Student: The target is a response regulator from Myxococcota, or possibly one domain of it: MTRLLLVEDYPPLATVVAIALRRGTGHEVVRVGSVSRAEAALAERGVFDVAVLDIDLPDGSGVDLARRLIERGQVSACVFFTASRDEAERAAARQVGPVVDKLATMDELVQVVLTHLGASAEHAPKLREALRSAQGSDGDLTSGSGTRPRVR

The starting minibinder is: KKFKFFDEYKDVEFKPEIDKEDGSLVFFGSDDDFVFVVLKPDDDDKDNYTVSVFSNSGGGSYSKPIGTGDARYDKEKNEFTPDDDDAFYIYD

In silico complex, binder last:
């Protein structure tokens, strides 16, 4: 069963993102607010296909968490959704997975996640190696054609 | 359910979704200036909600809301009424 892990420490935003992901992918989303809660969710519920993570978490780095999850085979891919302006952190994140800025639309985030769901179960070793070497730096994934604000 | 925020958004159609985990409501706007409205029910008063408004325009990021406030569900009108008229304005 395909499941998504969302690691976001601000509850109203976590609600928006989780619902947008469920609408766009059709998959269940498990939400946690910290590195330690993400580790607990994996221990309790097994593996996830994609993790969506903020880089800045209250108890650690989302990039370090993502590297551990991929190396342990606990997720097949990671996508970062962050407002961090630290370019060193953003560059490190791109080596692991796509970085979607929190200025992007929900549709843009959903499209990036959909791109990685198709590869997660069958090609995880190749995807992890590609993310380590280059693919996570593809800016097109973070700025997709889905920039359409939904209110006014 | 339909939900209205301020007179300037009276003609915008919002598409509601319900968060099955805690009963929160999320309203997704349908035009180019993307705004989410999240109503989280209060733990101790089922008809009272904490409102958060998010936008990706006006220099805001989804890291923080552009507006917050409280609203009450009016069962007779089937509407959410803000407790404070200024609680739902959009920051530019």
């Amino acid at each position: 069963m395909t499941r998504l892990l969302l690691v976001e420490d601000y509850p109203p935003l976590a609600t928006v993102v989780a619902i947008a992901l469920r609408r766009g992918t059709g998959h269940e989303v498990v939400r946690v607010g910290s590195v330690s809660r993400a580790e607990a969710a994996l221990a309790e519920r097994g593996v996830f296909d994609v993790a969506v993570l903020d880089i800045d978490l209250p108890d650690g780095s989302g990039v370090d968490l993502a590297r551990r999850l991929i190396e342990r085979g606990q997720v097949s891919a990671c996508v970062f959704f962050t407002a961090s302006r630290d370019e060193a952190e953003r560059a490190a994140a791109r080596q692991v997975g796509p970085v979607v800025d929190k200025l992007a639309t929900m549709d843009e985030l959903v499209q990036v996640v959909l791109t990685h769901l198709g590869a997660s179960a069958e090609h995880a070793p190749k995807l992890r190696e590609a993310l380590r070497s280059a693919q996570g730096s593809d800016g097109d994934l973070t700025s997709g054609s889905g920039t359409r604000p939904r209110v006014r | 359910k339909k939900f209205k925020f301020f007179d300037e958004y009276k003609d915008v159609e919002f598409k509601p979704e319900i968060d099955k985990e805690d009963g929160s409501l999320v309203f997704f706007g349908s035009d180019d200036d993307f705004v989410f409205v999240v109503l989280k029910p209060d733990d101790d008063d089922k008809d009272n909600y904490t409102v958060s408004v998010f936008s990706n325009s006006g220099g805001g990021s989804y890291s923080k809301p552009i507006g917050t406030g409280d609203a009450r569900y009016d069962k007779e009108k089937n509407e959410f009424t803000p407790d404070d008229d200024d609680a739902f304005y959009i920051y530019d």

Tutor: Nothing here is measured in a lab: the structures are computed, and each effect is judged by how the prediction scores the interface.

Student: What do Glu17Leu, Asp33Asn and Ser61Thr do to the binder?

Tutor: They are predicted to diminish binding, and the variant cannot be placed reliably on the target. Glu17, on the binder's first strand, lies against the target's Ile19 and forms salt bridges with its Arg22 and Arg23. In the loops, binder Ser61 touches target Leu103, while Asp33 has no regular partner. The three effects cannot be separated, and the starting design stays.

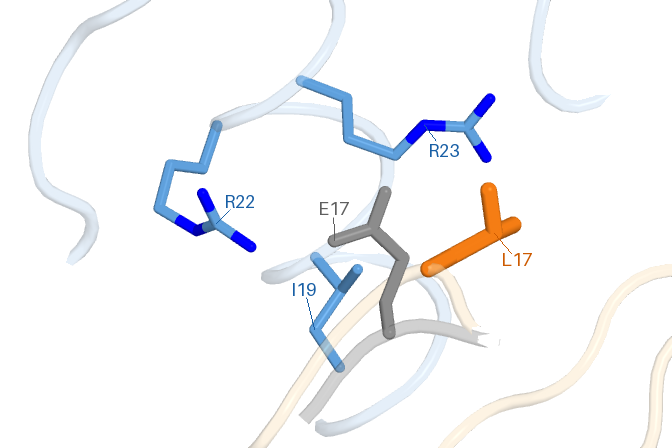
Glu17Leu near target Ile19, Arg22 and Arg23, overlaid on the earlier pose, with the old side chain gray, the new one orange and target residues blue. In every panel, a dashed line is a polar contact in that particular model; the discussion ignores those that don't recur across predictions.

Student: How about Ile18Gln with Ser63Thr?

Tutor: That pair is inferior by the score, with an uncertain placement. Binder Ile18 only grazes target Ile19 and Arg22, and binder Ser63 just brushes target Tyr10, Leu13, Ala83 and Lys102. Such light contacts don't explain the loss.

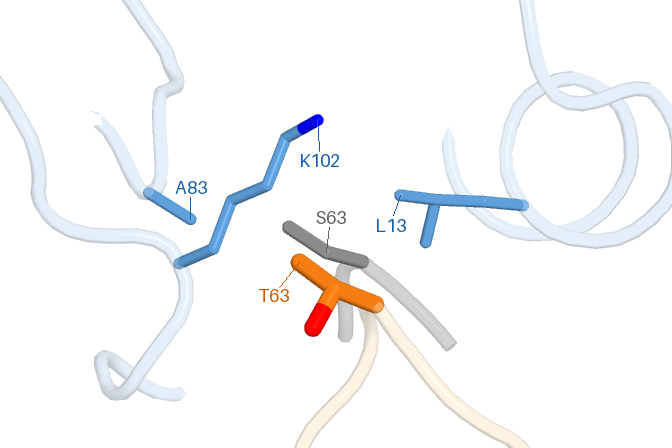
Ser63Thr with target Leu13, Ala83 and Lys102.

Student: And Phe14Leu with Asp31Gly?

Tutor: Predicted binding is reduced, and no dependable complex emerges. Neither binder residue, one on the first strand and one in a loop, holds a lasting target contact, so any cause may lie within the binder's own fold.

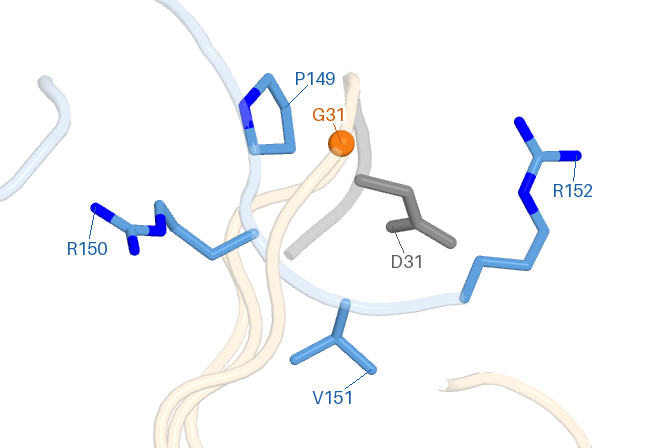
Asp31Gly overlaid on the earlier pose, with target Pro149, Arg150, Val151 and Arg152.

Student: What happens with Glu17Thr and Asp33Glu?

Tutor: The variant is a poorer predicted binder, without a clear position on the target. Threonine cannot keep Glu17's salt bridges to target Arg22 and Arg23, but the simultaneous lengthening of binder Asp33 prevents us from blaming that alone.

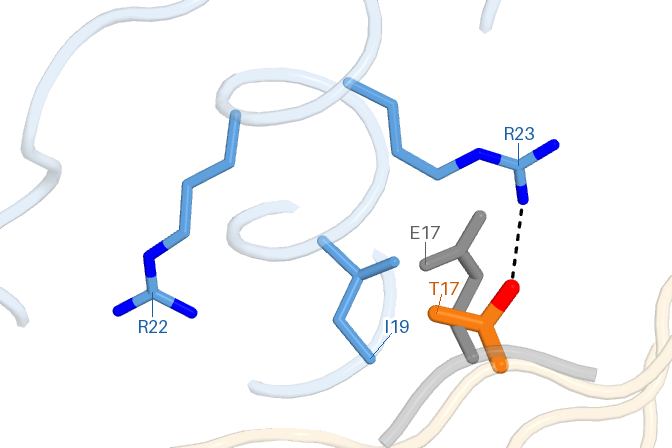
Glu17Thr with target Ile19, Arg22 and Arg23.

Student: The next round pairs Lys15Pro with Pro65Lys.

Tutor: It gives a predicted loss, and the docking is unreliable. Binder Pro65 rests against target Tyr10, and lysine replaces its rigid ring with a flexible, charged chain. Binder Lys15 has no consistent target contact, but proline lacks a backbone NH and could disrupt the first strand.

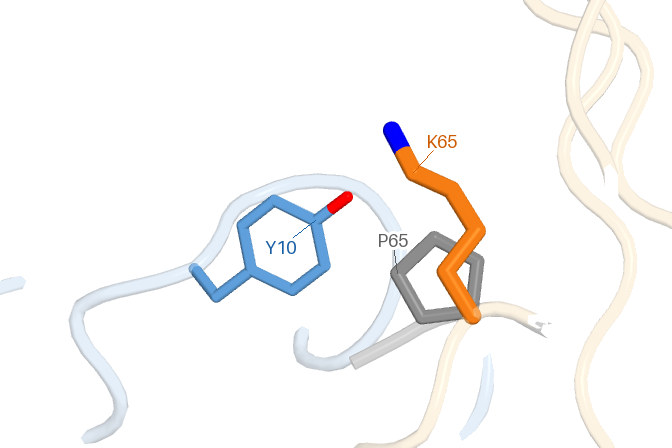
Pro65Lys overlaid on the earlier pose, beside target Tyr10.

Student: What about Glu21Ser and Phe28Leu?

Tutor: Together they are predicted to diminish binding, leaving the arrangement in doubt. Glu21, in a binder loop, forms a salt bridge with target Arg31. Phe28, on the second strand, covers Ile19, Ala20 and Arg23 of a target helix. Losing either the charge or the broad ring could be responsible.

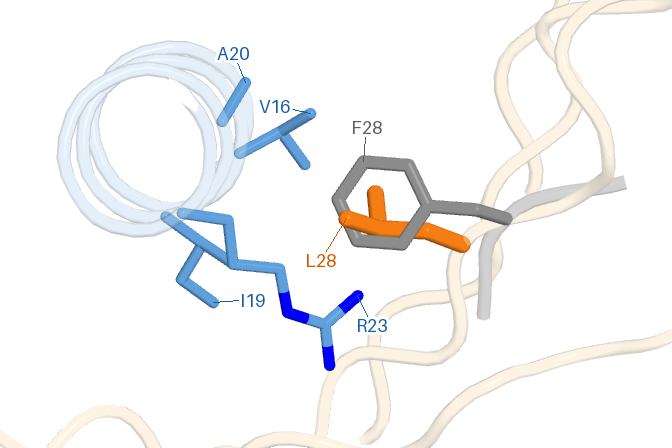
Phe28Leu with target Val16, Ile19, Ala20 and Arg23.

Student: How does Phe28Glu fare alongside Asn56Gln?

Tutor: By the score it is inferior, and its placement can't be trusted. Glutamate brings a charge where Phe28 meets the target's nonpolar Ile19 and Ala20, plausibly a poor fit even with Arg23 nearby. Binder Asn56 only skims target Leu103, Ala104 and Thr105.

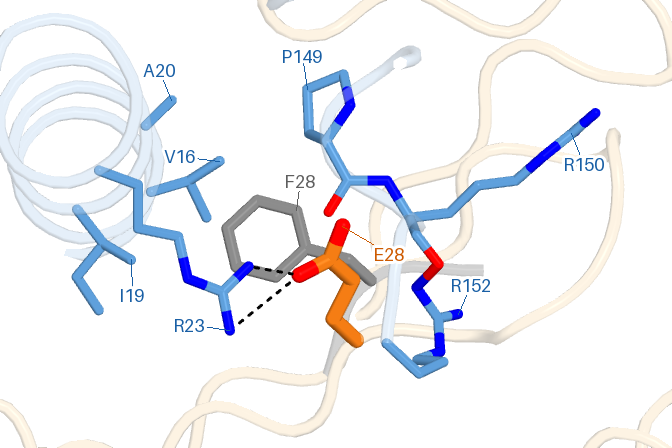
Phe28Glu with target Val16, Ile19, Ala20, Arg23, Pro149, Arg150 and Arg152.

Student: And Val26Met with Asp33Glu?

Tutor: Predicted binding is reduced, with no well-defined complex. Val26, on the binder's second strand, sits against target Ile19. Methionine is longer and more flexible and may fit less neatly, although Asp33Glu could also contribute.

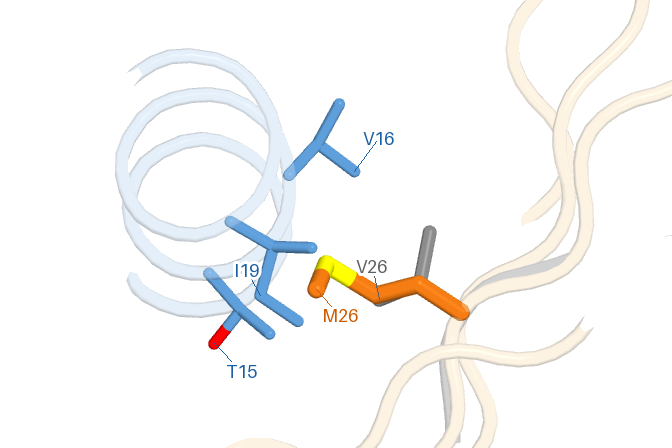
Val26Met overlaid on the earlier pose, with target Thr15, Val16 and Ile19.

Student: What if the binder takes Phe36Tyr and Phe54Tyr?

Tutor: That is a predicted loss, and the binder finds no convincing seat. Phe36, on the third strand, contacts target Val16 and Met106. Phe54, on the fourth, lies over target Tyr10, Pro12, Leu13 and Val16. These surfaces are mostly hydrophobic, so an added hydroxyl might be buried without a hydrogen-bond partner.

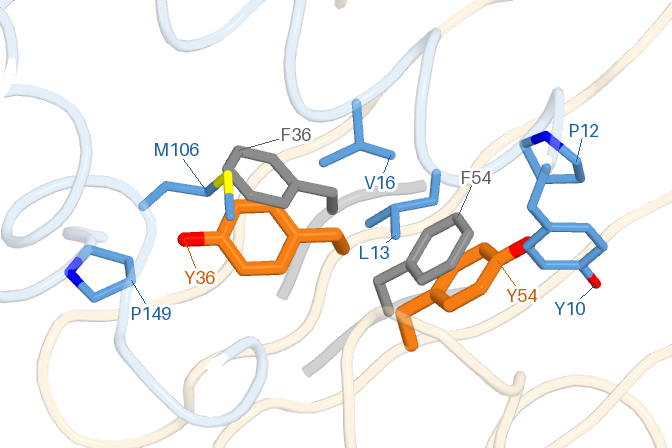
Phe54Tyr and Phe36Tyr with target Tyr10, Pro12, Leu13, Val16, Met106 and Pro149.

Student: What comes of Lys15Arg with Phe28Met?

Tutor: A poorer predicted binder, again of uncertain orientation, so the start remains the best design so far. Lys15Arg keeps the charge at a position without a stable target contact. Methionine stays hydrophobic but lacks the flat face Phe28 offers target Ile19 and Ala20, making it the likelier suspect.

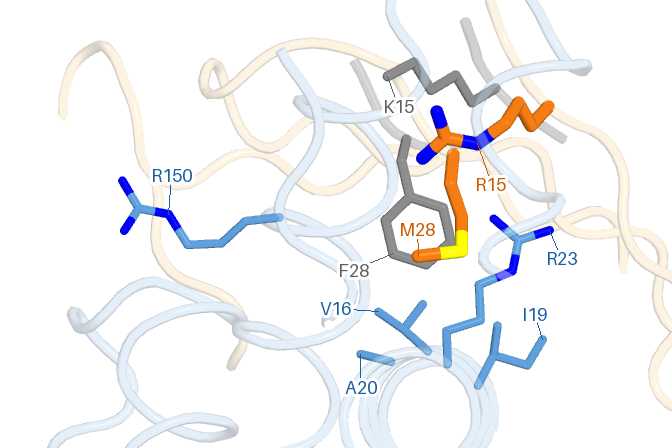
Phe28Met and Lys15Arg with target Val16, Ile19, Ala20, Arg23 and Arg150.

Student: How about Phe34Tyr and Phe54Leu?

Tutor: Predicted binding is improved, and both are carried forward. Binder loop residue 34 moves from Pro149 in the target's tail to its Thr105. Leu54 keeps target Tyr10, Pro12 and Leu13 but gives up Val16. The binder shifts, bringing its Val38 and Ser52 against target Pro12. A smaller hydrophobic residue at 54 may let the sheet settle differently, though neither mutation is tested alone.

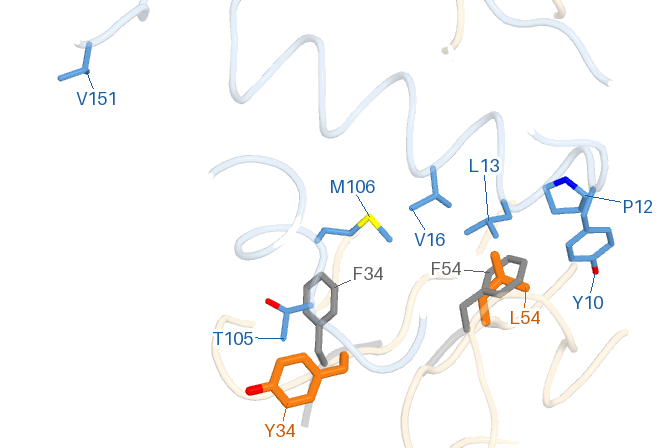
Phe54Leu and Phe34Tyr with target Tyr10, Pro12, Leu13, Val16, Thr105, Met106 and Val151.

Student: On that design, what do Asp22Thr, Ser52Thr and Ser61Asp do?

Tutor: They are predicted to boost binding, giving a new best design so far. Binder Thr22 grazes target Thr15 and Arg31, where aspartate had no regular contact, and Thr52 keeps serine's contact with target Pro12. Binder Ser61 by now touches target Lys102, and Asp61 reaches Leu103 as well. Its negative charge may suit the lysine, although no salt bridge appears. Meanwhile binder Val38 leaves target Pro12, and binder Lys40 leaves both Pro11 and Pro12, so the contacts explain the gain only partly.

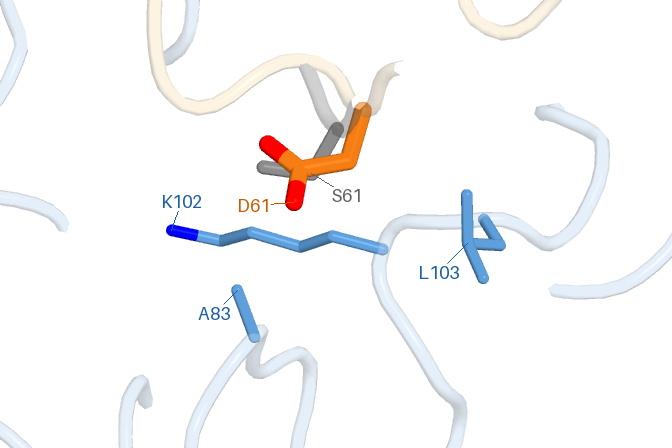
Ser61Asp with target Ala83, Lys102 and Leu103.

Student: Next come Glu17Arg and Thr68Glu.

Tutor: The pair is superior by the score and is kept. Arg17 still lies against target Ile19 and Arg23, but it gives up the salt bridges to Arg22 and Arg23 and puts a like charge beside Arg23. Binder residue 68, on the fifth strand, has no lasting target contact in either form. Elsewhere, binder Phe28 gains target Val16. Packing may matter more here than charge pairing, but the contacts offer no clear explanation.

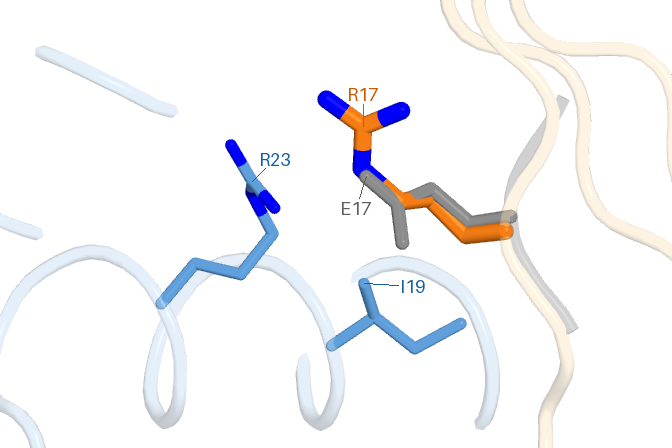
Glu17Arg with target Ile19 and Arg23, the old binder overlaid on the new pose.

Student: What about Glu21His with Phe28Leu?

Tutor: That brings a large predicted loss and no trustworthy complex, so neither is kept. Binder Glu21 lies against target Arg31 and pairs with its charge, which a mostly neutral histidine cannot match. Leucine also shrinks the side chain covering target Val16 and Ile19. As before, changing both positions hides their separate costs.

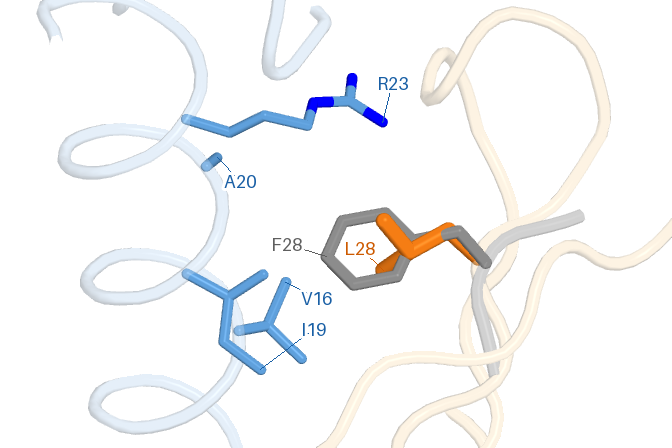
Phe28Leu with target Val16, Ile19, Ala20 and Arg23.

Student: And Lys40Ile with Gly67Tyr?

Tutor: This is a better predicted binder, and it becomes the best design so far. On the binder's third strand, Lys40 has lost its hold, whereas Ile40 sits against target Pro11 and Pro12, whose nonpolar rings should suit it. Binder residue 67 has no consistent target contact before or after. Binder Asp19 gains contact with target Ile19, and both Asp19 and Glu21 gain salt bridges to target Arg22. In exchange, Glu21 stops packing against target Arg31, though their salt bridge remains, and binder Asn56 loses a hydrogen bond to the backbone of target Ala104. Ile40 is a plausible contributor, but Tyr67 could help indirectly.

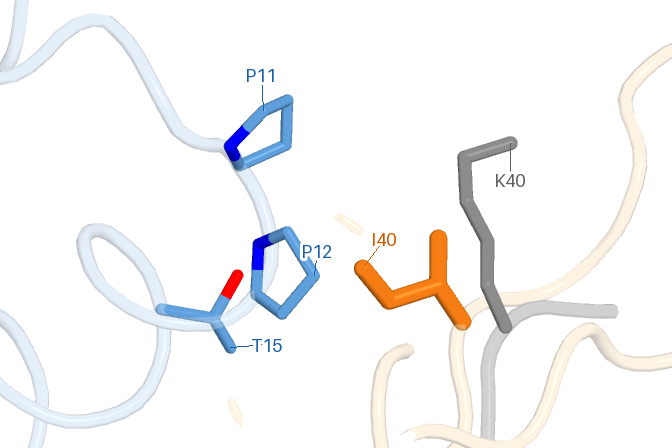
Lys40Ile with target Pro11, Pro12 and Thr15.

Student: What do Arg17Glu and Arg72Thr do?

Tutor: They are predicted to diminish binding, and both are dropped. Glu17 keeps target Ile19 and restores a salt bridge to Arg23, but loses arginine's packing against that residue. Binder Asp19 also loses its bridge to target Arg22. Binder residue 72 has no regular target contact either way. This agrees with the earlier hint that an opposite charge at 17 need not help, though Arg72Thr clouds the comparison.

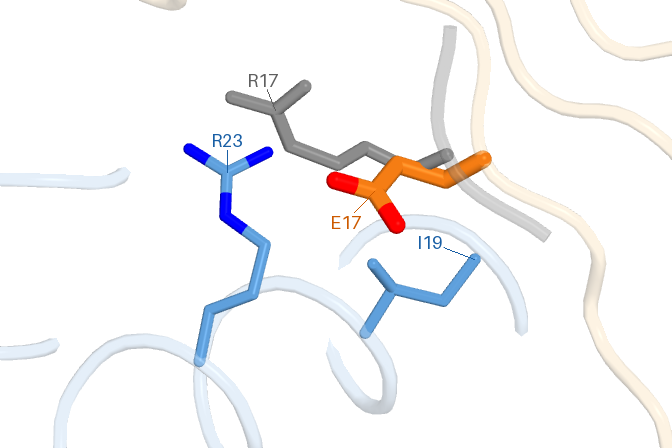
Arg17Glu with target Ile19 and Arg23.

Student: How do Arg17Val, Val26Gln and Tyr62Leu fare?

Tutor: Predicted binding is sharply reduced, so they are set aside. Binder Tyr62 reaches from its loop to target Leu13, Phe81, Lys102 and Met106, and hydrogen-bonds to the backbone of Ala104. Leu62 retains only the Leu13 contact and a backbone-to-backbone bond with Lys102. Val17 keeps target Ile19 but loses Arg23, and Gln26 sets a polar group against target Val16 and Ile19. Binder Asp19 slips off target Thr15 and Ile19, and Glu21 loses its bridge to target Arg31, although Asn56 regains its bond to target Ala104. Losing the tyrosine looks costly, but all three could contribute.

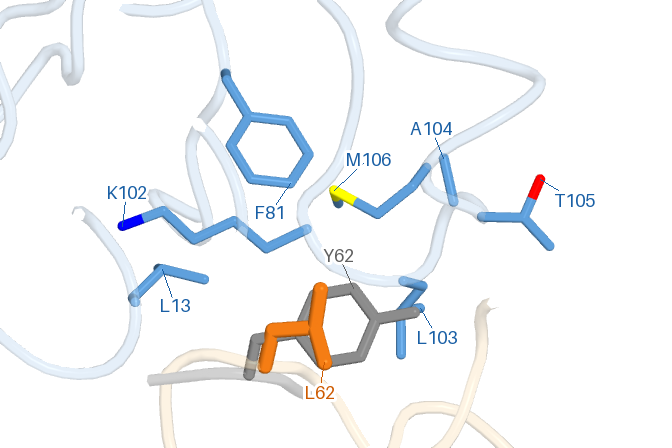
Tyr62Leu with target Leu13, Phe81, Lys102, Leu103, Ala104, Thr105 and Met106.

Student: And Glu21Met with Asp33Leu?

Tutor: The variant is far inferior by the score and has no reliable placement. Methionine cannot form binder Glu21's salt bridges with target Arg22 and Arg31. Leucine removes binder Asp33's like charge near target Asp107, but any relief is evidently outweighed, and a hydrophobic residue in that loop may carry its own cost.

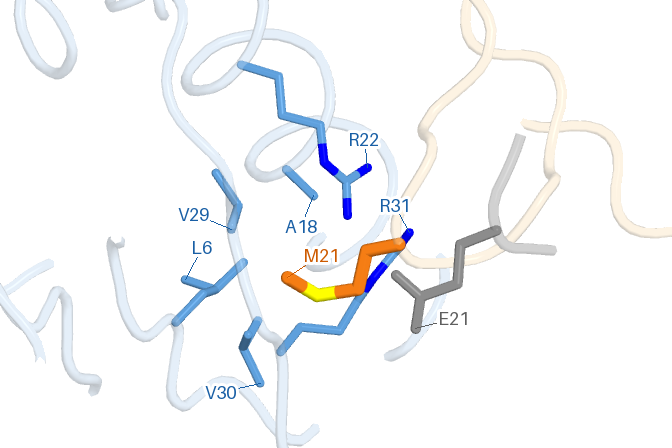
Glu21Met overlaid on the earlier pose, with target Leu6, Ala18, Arg22, Val29, Val30 and Arg31.

Student: Which design is best overall?

Tutor: The one from the Lys40Ile and Gly67Tyr round, which also carries Glu17Arg, Asp22Thr, Phe34Tyr, Ser52Thr, Phe54Leu, Ser61Asp and Thr68Glu. It is a far better predicted binder than the start, with a confidently modelled interface.

Its sequence is: KKFKFFDEYKDVEFKPRIDKETGSLVFFGSDDDYVFVVLIPDDDDKDNYTVTVLSNSGGGDYSKPIYEGDARYDKEKNEFTPDDDDAFYIYD

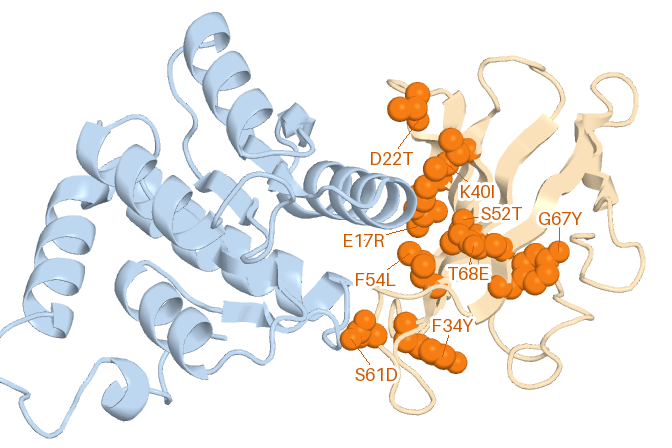
The whole final complex, with the target pale blue, the binder pale orange and side chains that differ from the start as orange spheres.

Student: So what does this target want from a binder?

Tutor: The predictions favor a largely hydrophobic sheet laid along the target helix that runs from Pro11 to Arg23. Binder Val38, Ile40, Thr52 and Leu54 gather around target Pro12, while Val26, Phe28 and Phe36 cover target Val16, Ile19 and Met106. Compact side chains suit the first patch, and phenylalanine is favored at 28 and 36.

At one edge, the predictions favor acids at binder positions 19 and 21, facing target Arg22 and Arg31. At position 17, a long side chain lying along target Ile19 and Arg23 seems more useful than a matching charge. At the other edge, they favor tyrosine at 62 for both packing and hydrogen bonding, with binder Asn56 and Asp61 alongside target Leu103.

They argue against removing the charge at 21, replacing the rings at 28 or 62, adding polar groups to the hydrophobic face, and putting proline in the first strand. Since every round combines mutations, each of these preferences remains an inference.